The target is a metazoan glutathione transferase: MAAEKELIKLGYWMTRGLAQSIRLLLKYTGTEFENITYTRAEAPSFSTEEWTSVKHTLGLPFPNIPYLIDRDIKITQSNAILAYLGCKYNLCYGLQK

The starting antibody Fv, numbered sequentially along each chain, is: VH: QVQLQQSGAELVRPGTSVKISCKASGYIYLDYDIGWVKQRPGHGLEWIGDIDIESGDANYNEKFKGKATLTADTSSSTAYMQLSSLTSEDSAVYFCATLHDDNIYWGQGTTLTVSS VL: DIQMTQSSSSFSVSLGDRTTITCKASEDIHNLLAWFQQKPGNAPRLLISGFNVLQTGVPSRFSGSGSGKDYTLSITSLQTEDVATYYCQQQYSFPMTFGGGTKLEIK

The two are predicted to dock like this:
Amino acid sequence: MAAEKELIKLGYWMTRGLAQSIRLLLKYTGTEFENITYTRAEAPSFSTEEWTSVKHTLGLPFPNIPYLIDRDIKITQSNAILAYLGCKYNLCYGLQK
Amino acid sequence: QVQLQQSGAELVRPGTSVKISCKASGYIYLDYDIGWVKQRPGHGLEWIGDIDIESGDANYNEKFKGKATLTADTSSSTAYMQLSSLTSEDSAVYFCATLHDDNIYWGQGTTLTVSS
Amino acid sequence: DIQMTQSSSSFSVSLGDRTTITCKASEDIHNLLAWFQQKPGNAPRLLISGFNVLQTGVPSRFSGSGSGKDYTLSITSLQTEDVATYYCQQQYSFPMTFGGGTKLEIK
């Protein structure tokens, strides 16, 4: 019986946006992950309180979204996230673009 | 397009305080942080800290605690850095910066000269 | 704090040459490294994030490599507009620390 593994957490808005390439890479590699989504308000408030209320509790070095958490590795910037995952799954060579 | 506009150069005496501003524009949402960086000739770049524009929550490099105080005015989208008890070692160019859509946007820099 | 060391503070290069700039971290930064370009009088410009991902608009003659503690920025076919100071920055752990910079000069 394999030990239960802590899932990679990917946080982003409830949209495709900058996170879509990351979601597709995780699917391509067959990686289970926790897809954490946040809602933001439309005009006139444009409130992001759902995200901002937790933003500084995650231990991110420069808090932003999308973020990825893989145990103690905590990353922002979608390009950095893609590079991290690519190297983790031996795809670094193909992610340079 | 996100832009950061900093206040102008400062010439001040040792022992005084100064407050540098960084006004952000081009954002629709308020969920961004403004980071602050110090650059001295021969010493490269040092990350001072960052502040959440909406909440005013600040995070400091321990090296700059007691030297720098970060505040924000949400309604004007302006971050401030106050530097206290100034010495010649505080003479530097100070930049504000923000991460937006996988890019880092920088203010133009504010030159601080501390001179007796 | 994680210390970032760029062993060369400056060196002279010829136009068209291939050049490499190295950066060493005091501990494993898990490929979470950025490279910045700064020309005199300007703010830094992000060139590379995630150790090897070029920002939009950065010429393909720039590339990044490395792992663990050791990272390299390469510039092939050096152009006049590439004369600048280059900084690495680890983005693994707060505070995000920079290397001391490497200044490229034209021979």

No experiment stands behind these structures or binding outcomes; all are computed predictions.

Heavy D33 forms a salt bridge with target K55 and touches F62, while heavy L99 rests against target F62, N64 and Q77, its backbone hydrogen-bonding to N64. Is binding preserved with heavy D33→H and L99→K? No, it is predicted to fall far below the reference, the best design so far. No reliable pose emerges. Losing negative charge and adding positive charge near target K55 may be unfavorable, though the mutations cannot be judged separately.

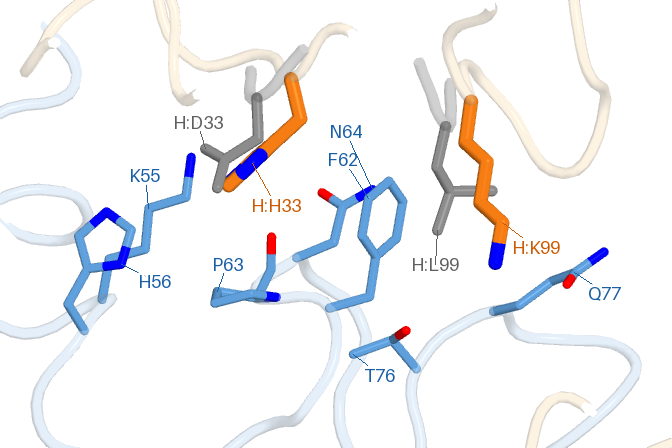
Heavy D33→H and L99→K near target K55, F62, N64 and Q77, with old side chains gray, new ones orange and target residues blue. Dashes in these pictures mark polar contacts in a single prediction; the text counts only contacts that most of the models share.

Heavy I28 lies against target F46, and light S93 just grazes target P61. Is the pairing of heavy I28→S and light S93→N harmful or helpful? Very harmful, the prediction suggests, and the mutant finds no settled position. Serine may be too small and polar to cover the F46 ring, but the light mutation could contribute too.

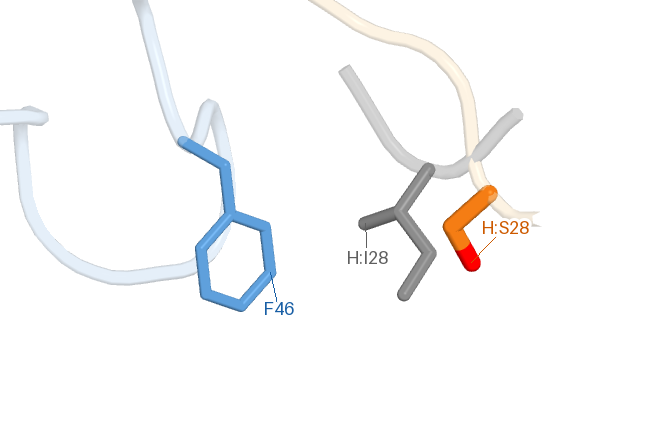
Heavy I28→S beside target F46.

Light Q91 hydrogen-bonds to target Q77. Does light Q91→S leave binding unchanged? No, predicted binding goes down, and the pose becomes uncertain. Serine can also form hydrogen bonds, but is probably too short to span this gap.

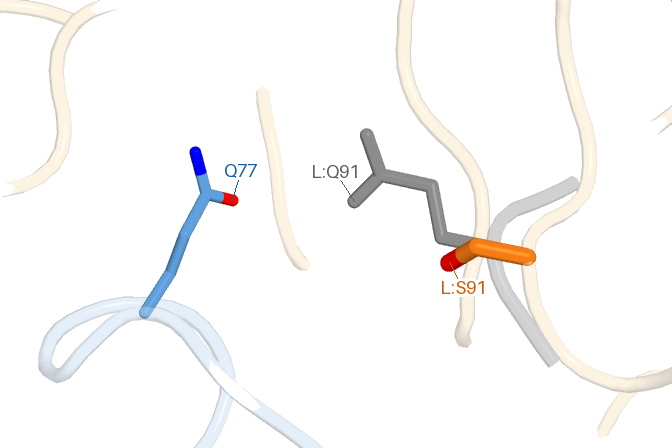
Light Q91→S beside target Q77.

Heavy E54 hydrogen-bonds to target T52. Heavy D102 touches target Q77 and hydrogen-bonds to S78 and the backbone of S78 and N79, while light N52 skims target A83 and Q96. Does a mutant with heavy E54→R, heavy D102→N and light N52→Y hold on more tightly? Seemingly yes, by a large predicted margin, and it becomes the reference.

Heavy R54 forms a salt bridge with target E49 and leans on T52. Heavy N102 keeps the hydrogen bonds without the charge and lies against target N79. Light Y52 covers target A83 and L95, and nearby, light F51 reaches L95, light G66 makes a backbone hydrogen bond with it, and light S67 meets target Q96. Better charge pairing and broader nonpolar contact could both matter; no single mutation can claim the gain.

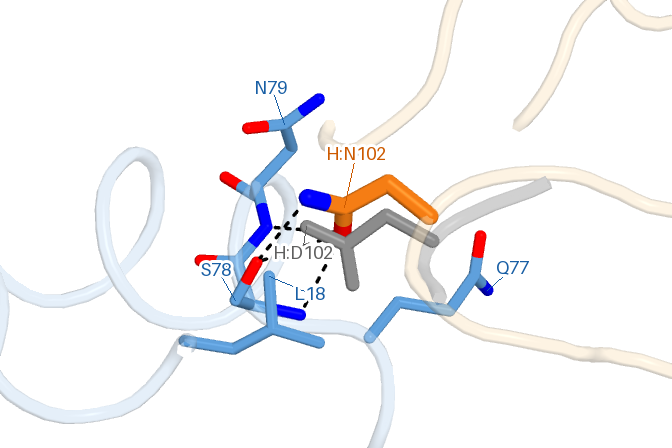
Heavy D102→N among target Q77, S78 and N79.

Heavy L30 brushes target T48 and T52, and heavy G35 only just reaches target F62. Is binding preserved with heavy L30→I and G35→R? No, the prediction is reduced. Heavy I30 has no lasting target contact. Heavy R35 meets target F62 and heavy R54 hydrogen-bonds to target T48, but heavy D33 loses F62, and heavy Y29 loses target F46 and T48. Arginine may crowd the space glycine leaves, or isoleucine may shift the loop.

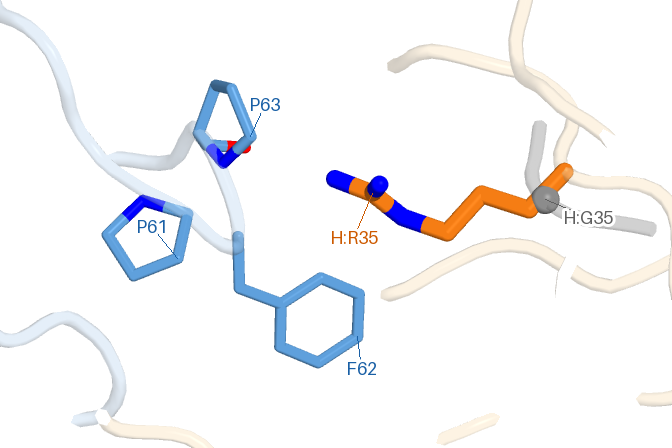
Heavy G35→R near target P61, F62 and P63.

Heavy Y29 lies across target R40, F46 and T48, and heavy D57 touches target H56. Is heavy Y29→D with D57→K harmful or helpful? Neither, apparently: predicted binding is about the same, so the reference stays. Heavy D29 trades the ring's contacts for a salt bridge to target R40, heavy K57 still touches H56, and heavy D31 loses target T48. The new charge pair may offset the lost packing.

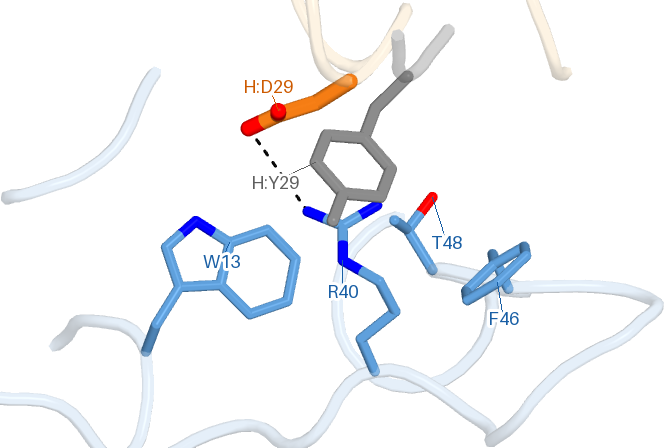
Heavy Y29→D near target R40, F46 and T48.

Heavy D33 and D52 both form salt bridges with target K55, and heavy D52 also hydrogen-bonds to target H56. Heavy D33 touches target F62, which heavy T98 grazes. Do heavy D33→Y, D52→N and T98→I leave binding unchanged? No, predicted binding drops steeply, with no dependable pose. Stripping both acidic partners from K55 is a plausible cause, as is the added bulk.

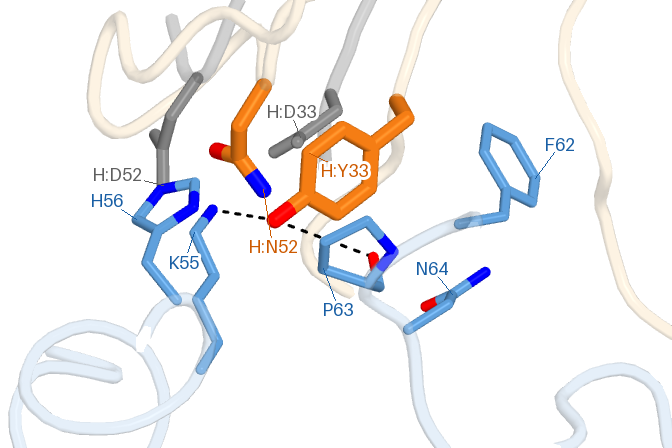
Heavy D33→Y and D52→N near target K55, H56 and F62.

Heavy D31 touches target T48 and hydrogen-bonds through its backbone to K55, which heavy Y32 skims. Light M96 rests on target P61 and F62. Does a mutant with heavy D31→W, heavy Y32→D and light M96→L grip more tightly? Seemingly not; its modelled grip loosens. Heavy W31 keeps the old contacts, and heavy D32 only brushes target K55 and N64. Light L96 retains F62 but loses P61, while heavy Y29 loses T48 and heavy D33 loses F62. Thinner packing around the target's P61 and F62 may be responsible.

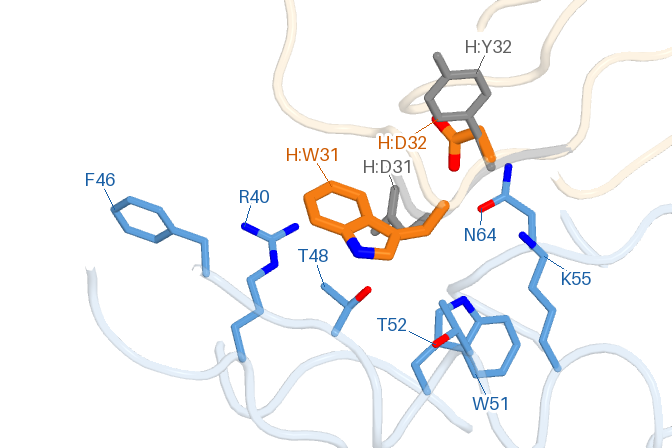
Heavy D31→W and Y32→D near target T48, K55 and N64.

Heavy L99 sits against target F62, N64 and Q77, with a backbone hydrogen bond to N64. Is binding preserved in the heavy L99→V mutant? No, it is predicted to weaken. Valine still meets F62 and Q77 but not N64. Heavy D31 also loses target T48, heavy D52 lies less snugly against target K55, and light Q91 loses its hydrogen bond to Q77. The shorter side chain probably underfills the site.

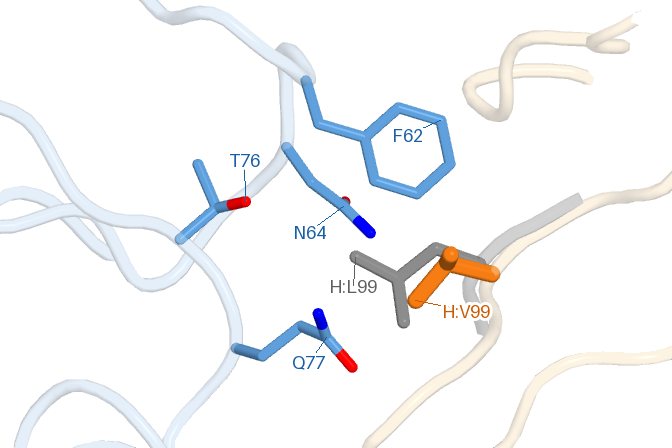
Heavy L99→V among target F62, N64 and Q77.

Heavy D31 contacts target T48 and K55, heavy G35 grazes target F62, and light F94 rests on target P61. Is combining heavy D31→N, heavy G35→E and light F94→Y harmful or helpful? Severely harmful, by prediction. Heavy N31 hydrogen-bonds to K55 and touches target N64, and light Y94 keeps P61. Heavy E35 meets F62, but heavy D33 and W47 lose that ring, and heavy Y29 loses T48. As with arginine, a long charged side chain at heavy 35 may disturb the packing around F62, though neither is tested alone.

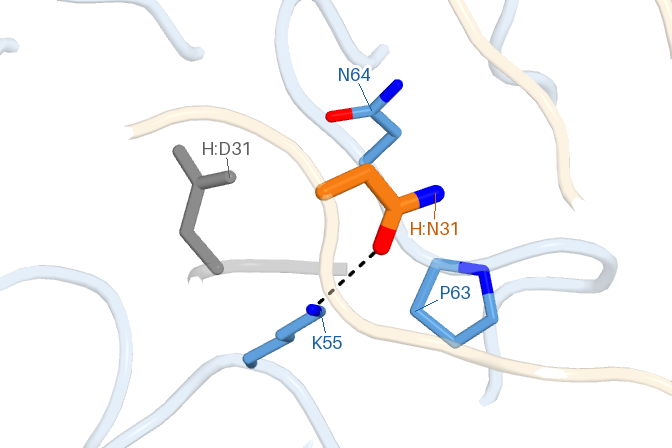
Heavy D31→N near target K55, P63 and N64, with the old binder laid onto the new pose.

Heavy L30 makes only glancing contact with target T48 and T52. Does heavy L30→T leave binding unchanged? No, computed binding goes down. Threonine makes no stable target contact, and heavy Y29 loses target F46, as it does in the mutant carrying isoleucine here. Both replacements branch close to the backbone, so they may reshape the loop that positions heavy Y29.

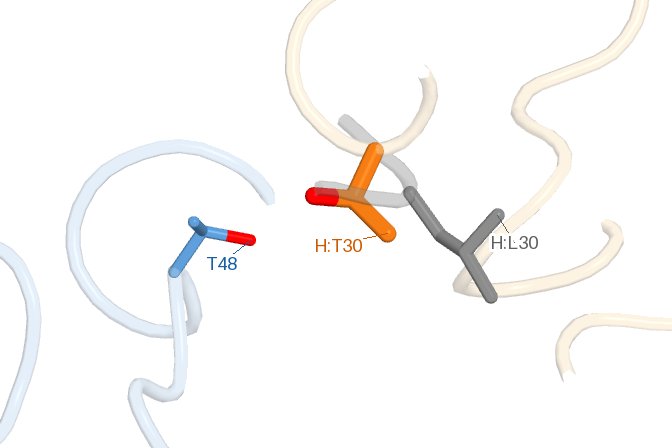
Heavy L30→T beside target T48.

Heavy D52 pairs with target K55 and hydrogen-bonds to H56. Heavy Y32 brushes that lysine, and light S49 skims target Q77, N79 and A80. Does a mutant with heavy Y32→N, heavy D52→F and light S49→D hold on more tightly? Seemingly not; its predicted grip is far looser, and no trustworthy pose appears. Phenylalanine cannot replace the aspartate's polar bonds, a likely cost, though the other mutations may share the blame.

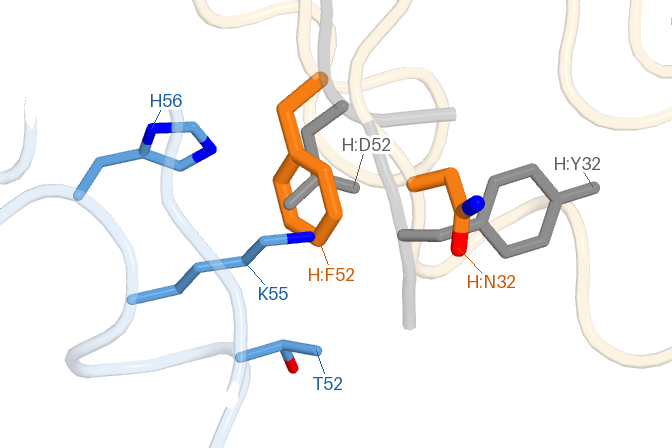
Heavy D52→F and Y32→N near target T52, K55 and H56.

Heavy L99 contacts target F62, N64 and Q77. Is binding preserved with heavy L99→F? Preserved and improved, according to the prediction, so this mutant becomes the reference. Phenylalanine lies against F62 and Q77, and heavy D33 gains target P63, although the bond to N64 goes and light F94 loses target P61. Since valine also loses N64 yet fares worse, the larger ring probably helps by filling the space beside F62.

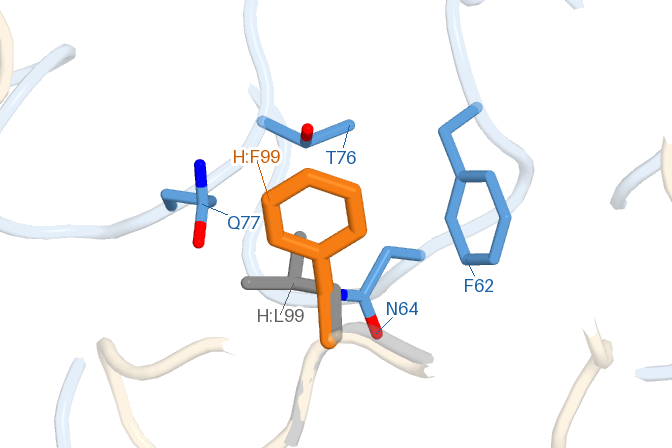
Heavy L99→F among target F62, N64 and Q77.

Heavy F99 now rests against target F62 and Q77. Is heavy F99→E harmful or helpful? Apparently very harmful to predicted binding. Glutamate hydrogen-bonds to target N64 and keeps Q77, and light V53 gains target A83. But heavy 99, D33 and W47 all lose F62, and heavy D33 loses target P63. A hydrogen bond seems poor compensation for putting charge into a nonpolar cluster.

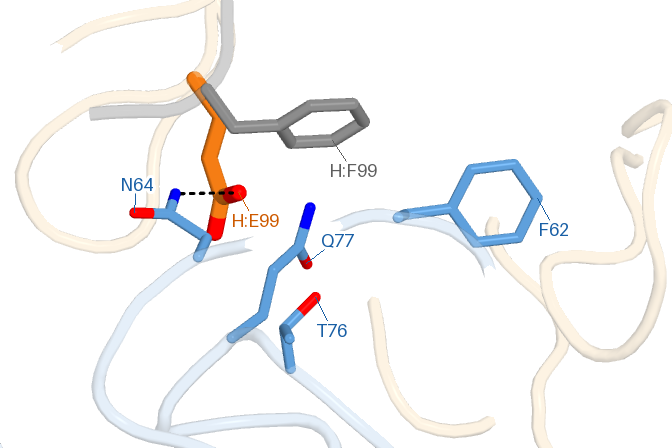
Heavy F99→E among target F62, N64 and Q77.

Light S49, in the framework, just reaches target N79 and A80. Does light S49→P leave binding unchanged? No, predicted binding falls sharply, leaving no credible pose. Such faint contacts do not explain the drop. Proline may distort the backbone leading into the loop that carries light F51 and Y52.

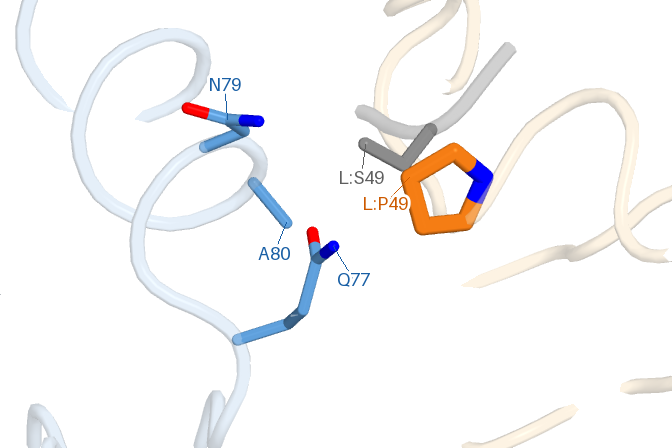
Light S49→P near target Q77, N79 and A80.

Heavy D57 touches target H56, and light Y92 lies against target I73. Does a mutant with heavy D57→Y and light Y92→V grip more tightly? Seemingly not; its modelled grip stays similar, and the reference stands. Heavy Y57 keeps H56, while light V92 leaves I73 and merely skims target P61 and K74. Heavy R54, F99 and N102 gain hydrogen bonds to target T48, N64 and Q77, respectively, while heavy I28, Y29 and D31 lose contacts with target F46, T48 and K55. Gains and losses may cancel.

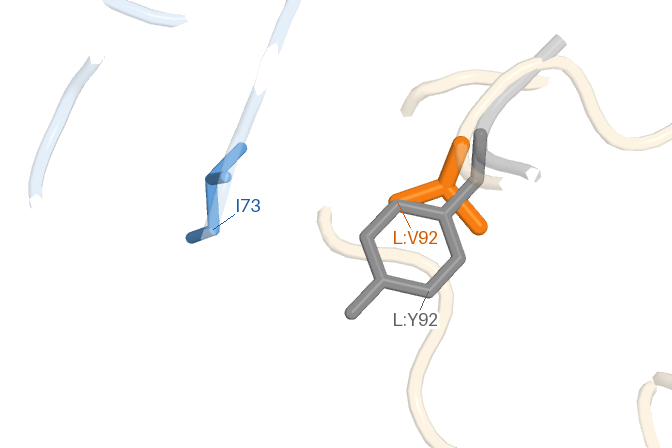
Light Y92→V beside target I73.

Heavy D33 forms a salt bridge with target K55 and touches F62 and P63, and light Y92 rests on target I73. Is binding preserved with heavy D33→N and light Y92→R? Preserved and improved in the prediction, making this the reference. Heavy N33 hydrogen-bonds to K55 and keeps F62 and P63. Light R92 retains I73 while adding a salt bridge and a hydrogen bond to target D72, the latter to its backbone. That new pairing may drive the gain while heavy D52 still balances the charge of K55, but neither mutation is tested alone.

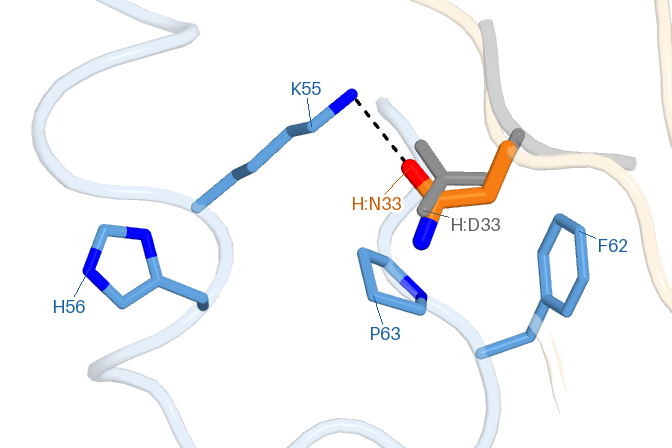
Heavy D33→N near target K55, F62 and P63.

The best design overall carries heavy D33→N, E54→R, L99→F and D102→N with light N52→Y and Y92→R. It has a confidently modelled interface and is predicted to bind far better than the start: VH: QVQLQQSGAELVRPGTSVKISCKASGYIYLDYNIGWVKQRPGHGLEWIGDIDIRSGDANYNEKFKGKATLTADTSSSTAYMQLSSLTSEDSAVYFCATFHDNNIYWGQGTTLTVSS VL: DIQMTQSSSSFSVSLGDRTTITCKASEDIHNLLAWFQQKPGNAPRLLISGFYVLQTGVPSRFSGSGSGKDYTLSITSLQTEDVATYYCQQQRSFPMTFGGGTKLEIK

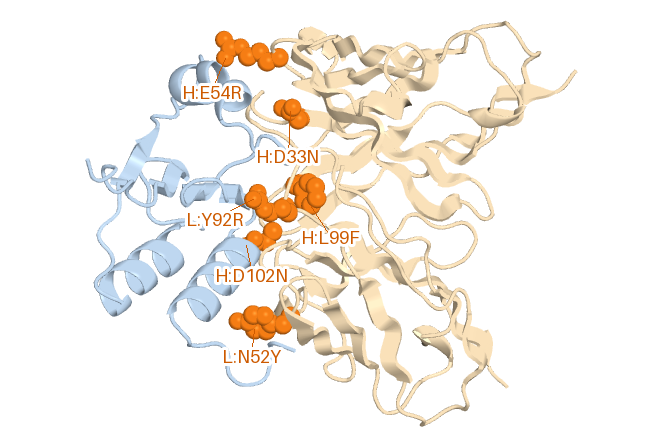
The final complex, with the target pale blue, the binder pale orange and side chains that differ from the start as orange spheres.

The predictions favor surrounding target F62 with nonpolar side chains: heavy W47, light M96 and a large one at heavy 99, where phenylalanine beats leucine. Target K55 appears best served by an acid at heavy 52 and a compact polar partner at heavy 33. Target S78 and N79 take hydrogen bonds from heavy N102, and target Q77 seems to favor glutamine's reach at light 91.

Toward the edges, the favored design sets aromatic rings at light 51 and 52 against target A83, C87 and L95, arginine at light 92 against target D72, and heavy I28 and Y29 against target F46. These choices are only tested in combination, if at all. Heavy R54 is less certain, since its salt bridge to target E49 is absent from the final model, and heavy 57 appears tolerant.

The predictions argue against a short or charged side chain at heavy 99 and, more tentatively, against long charged ones at heavy 35, rings at heavy 33 and losing the acid at heavy 52. They also favor keeping heavy L30 and avoiding proline at light 49, even though both positions hardly meet the target.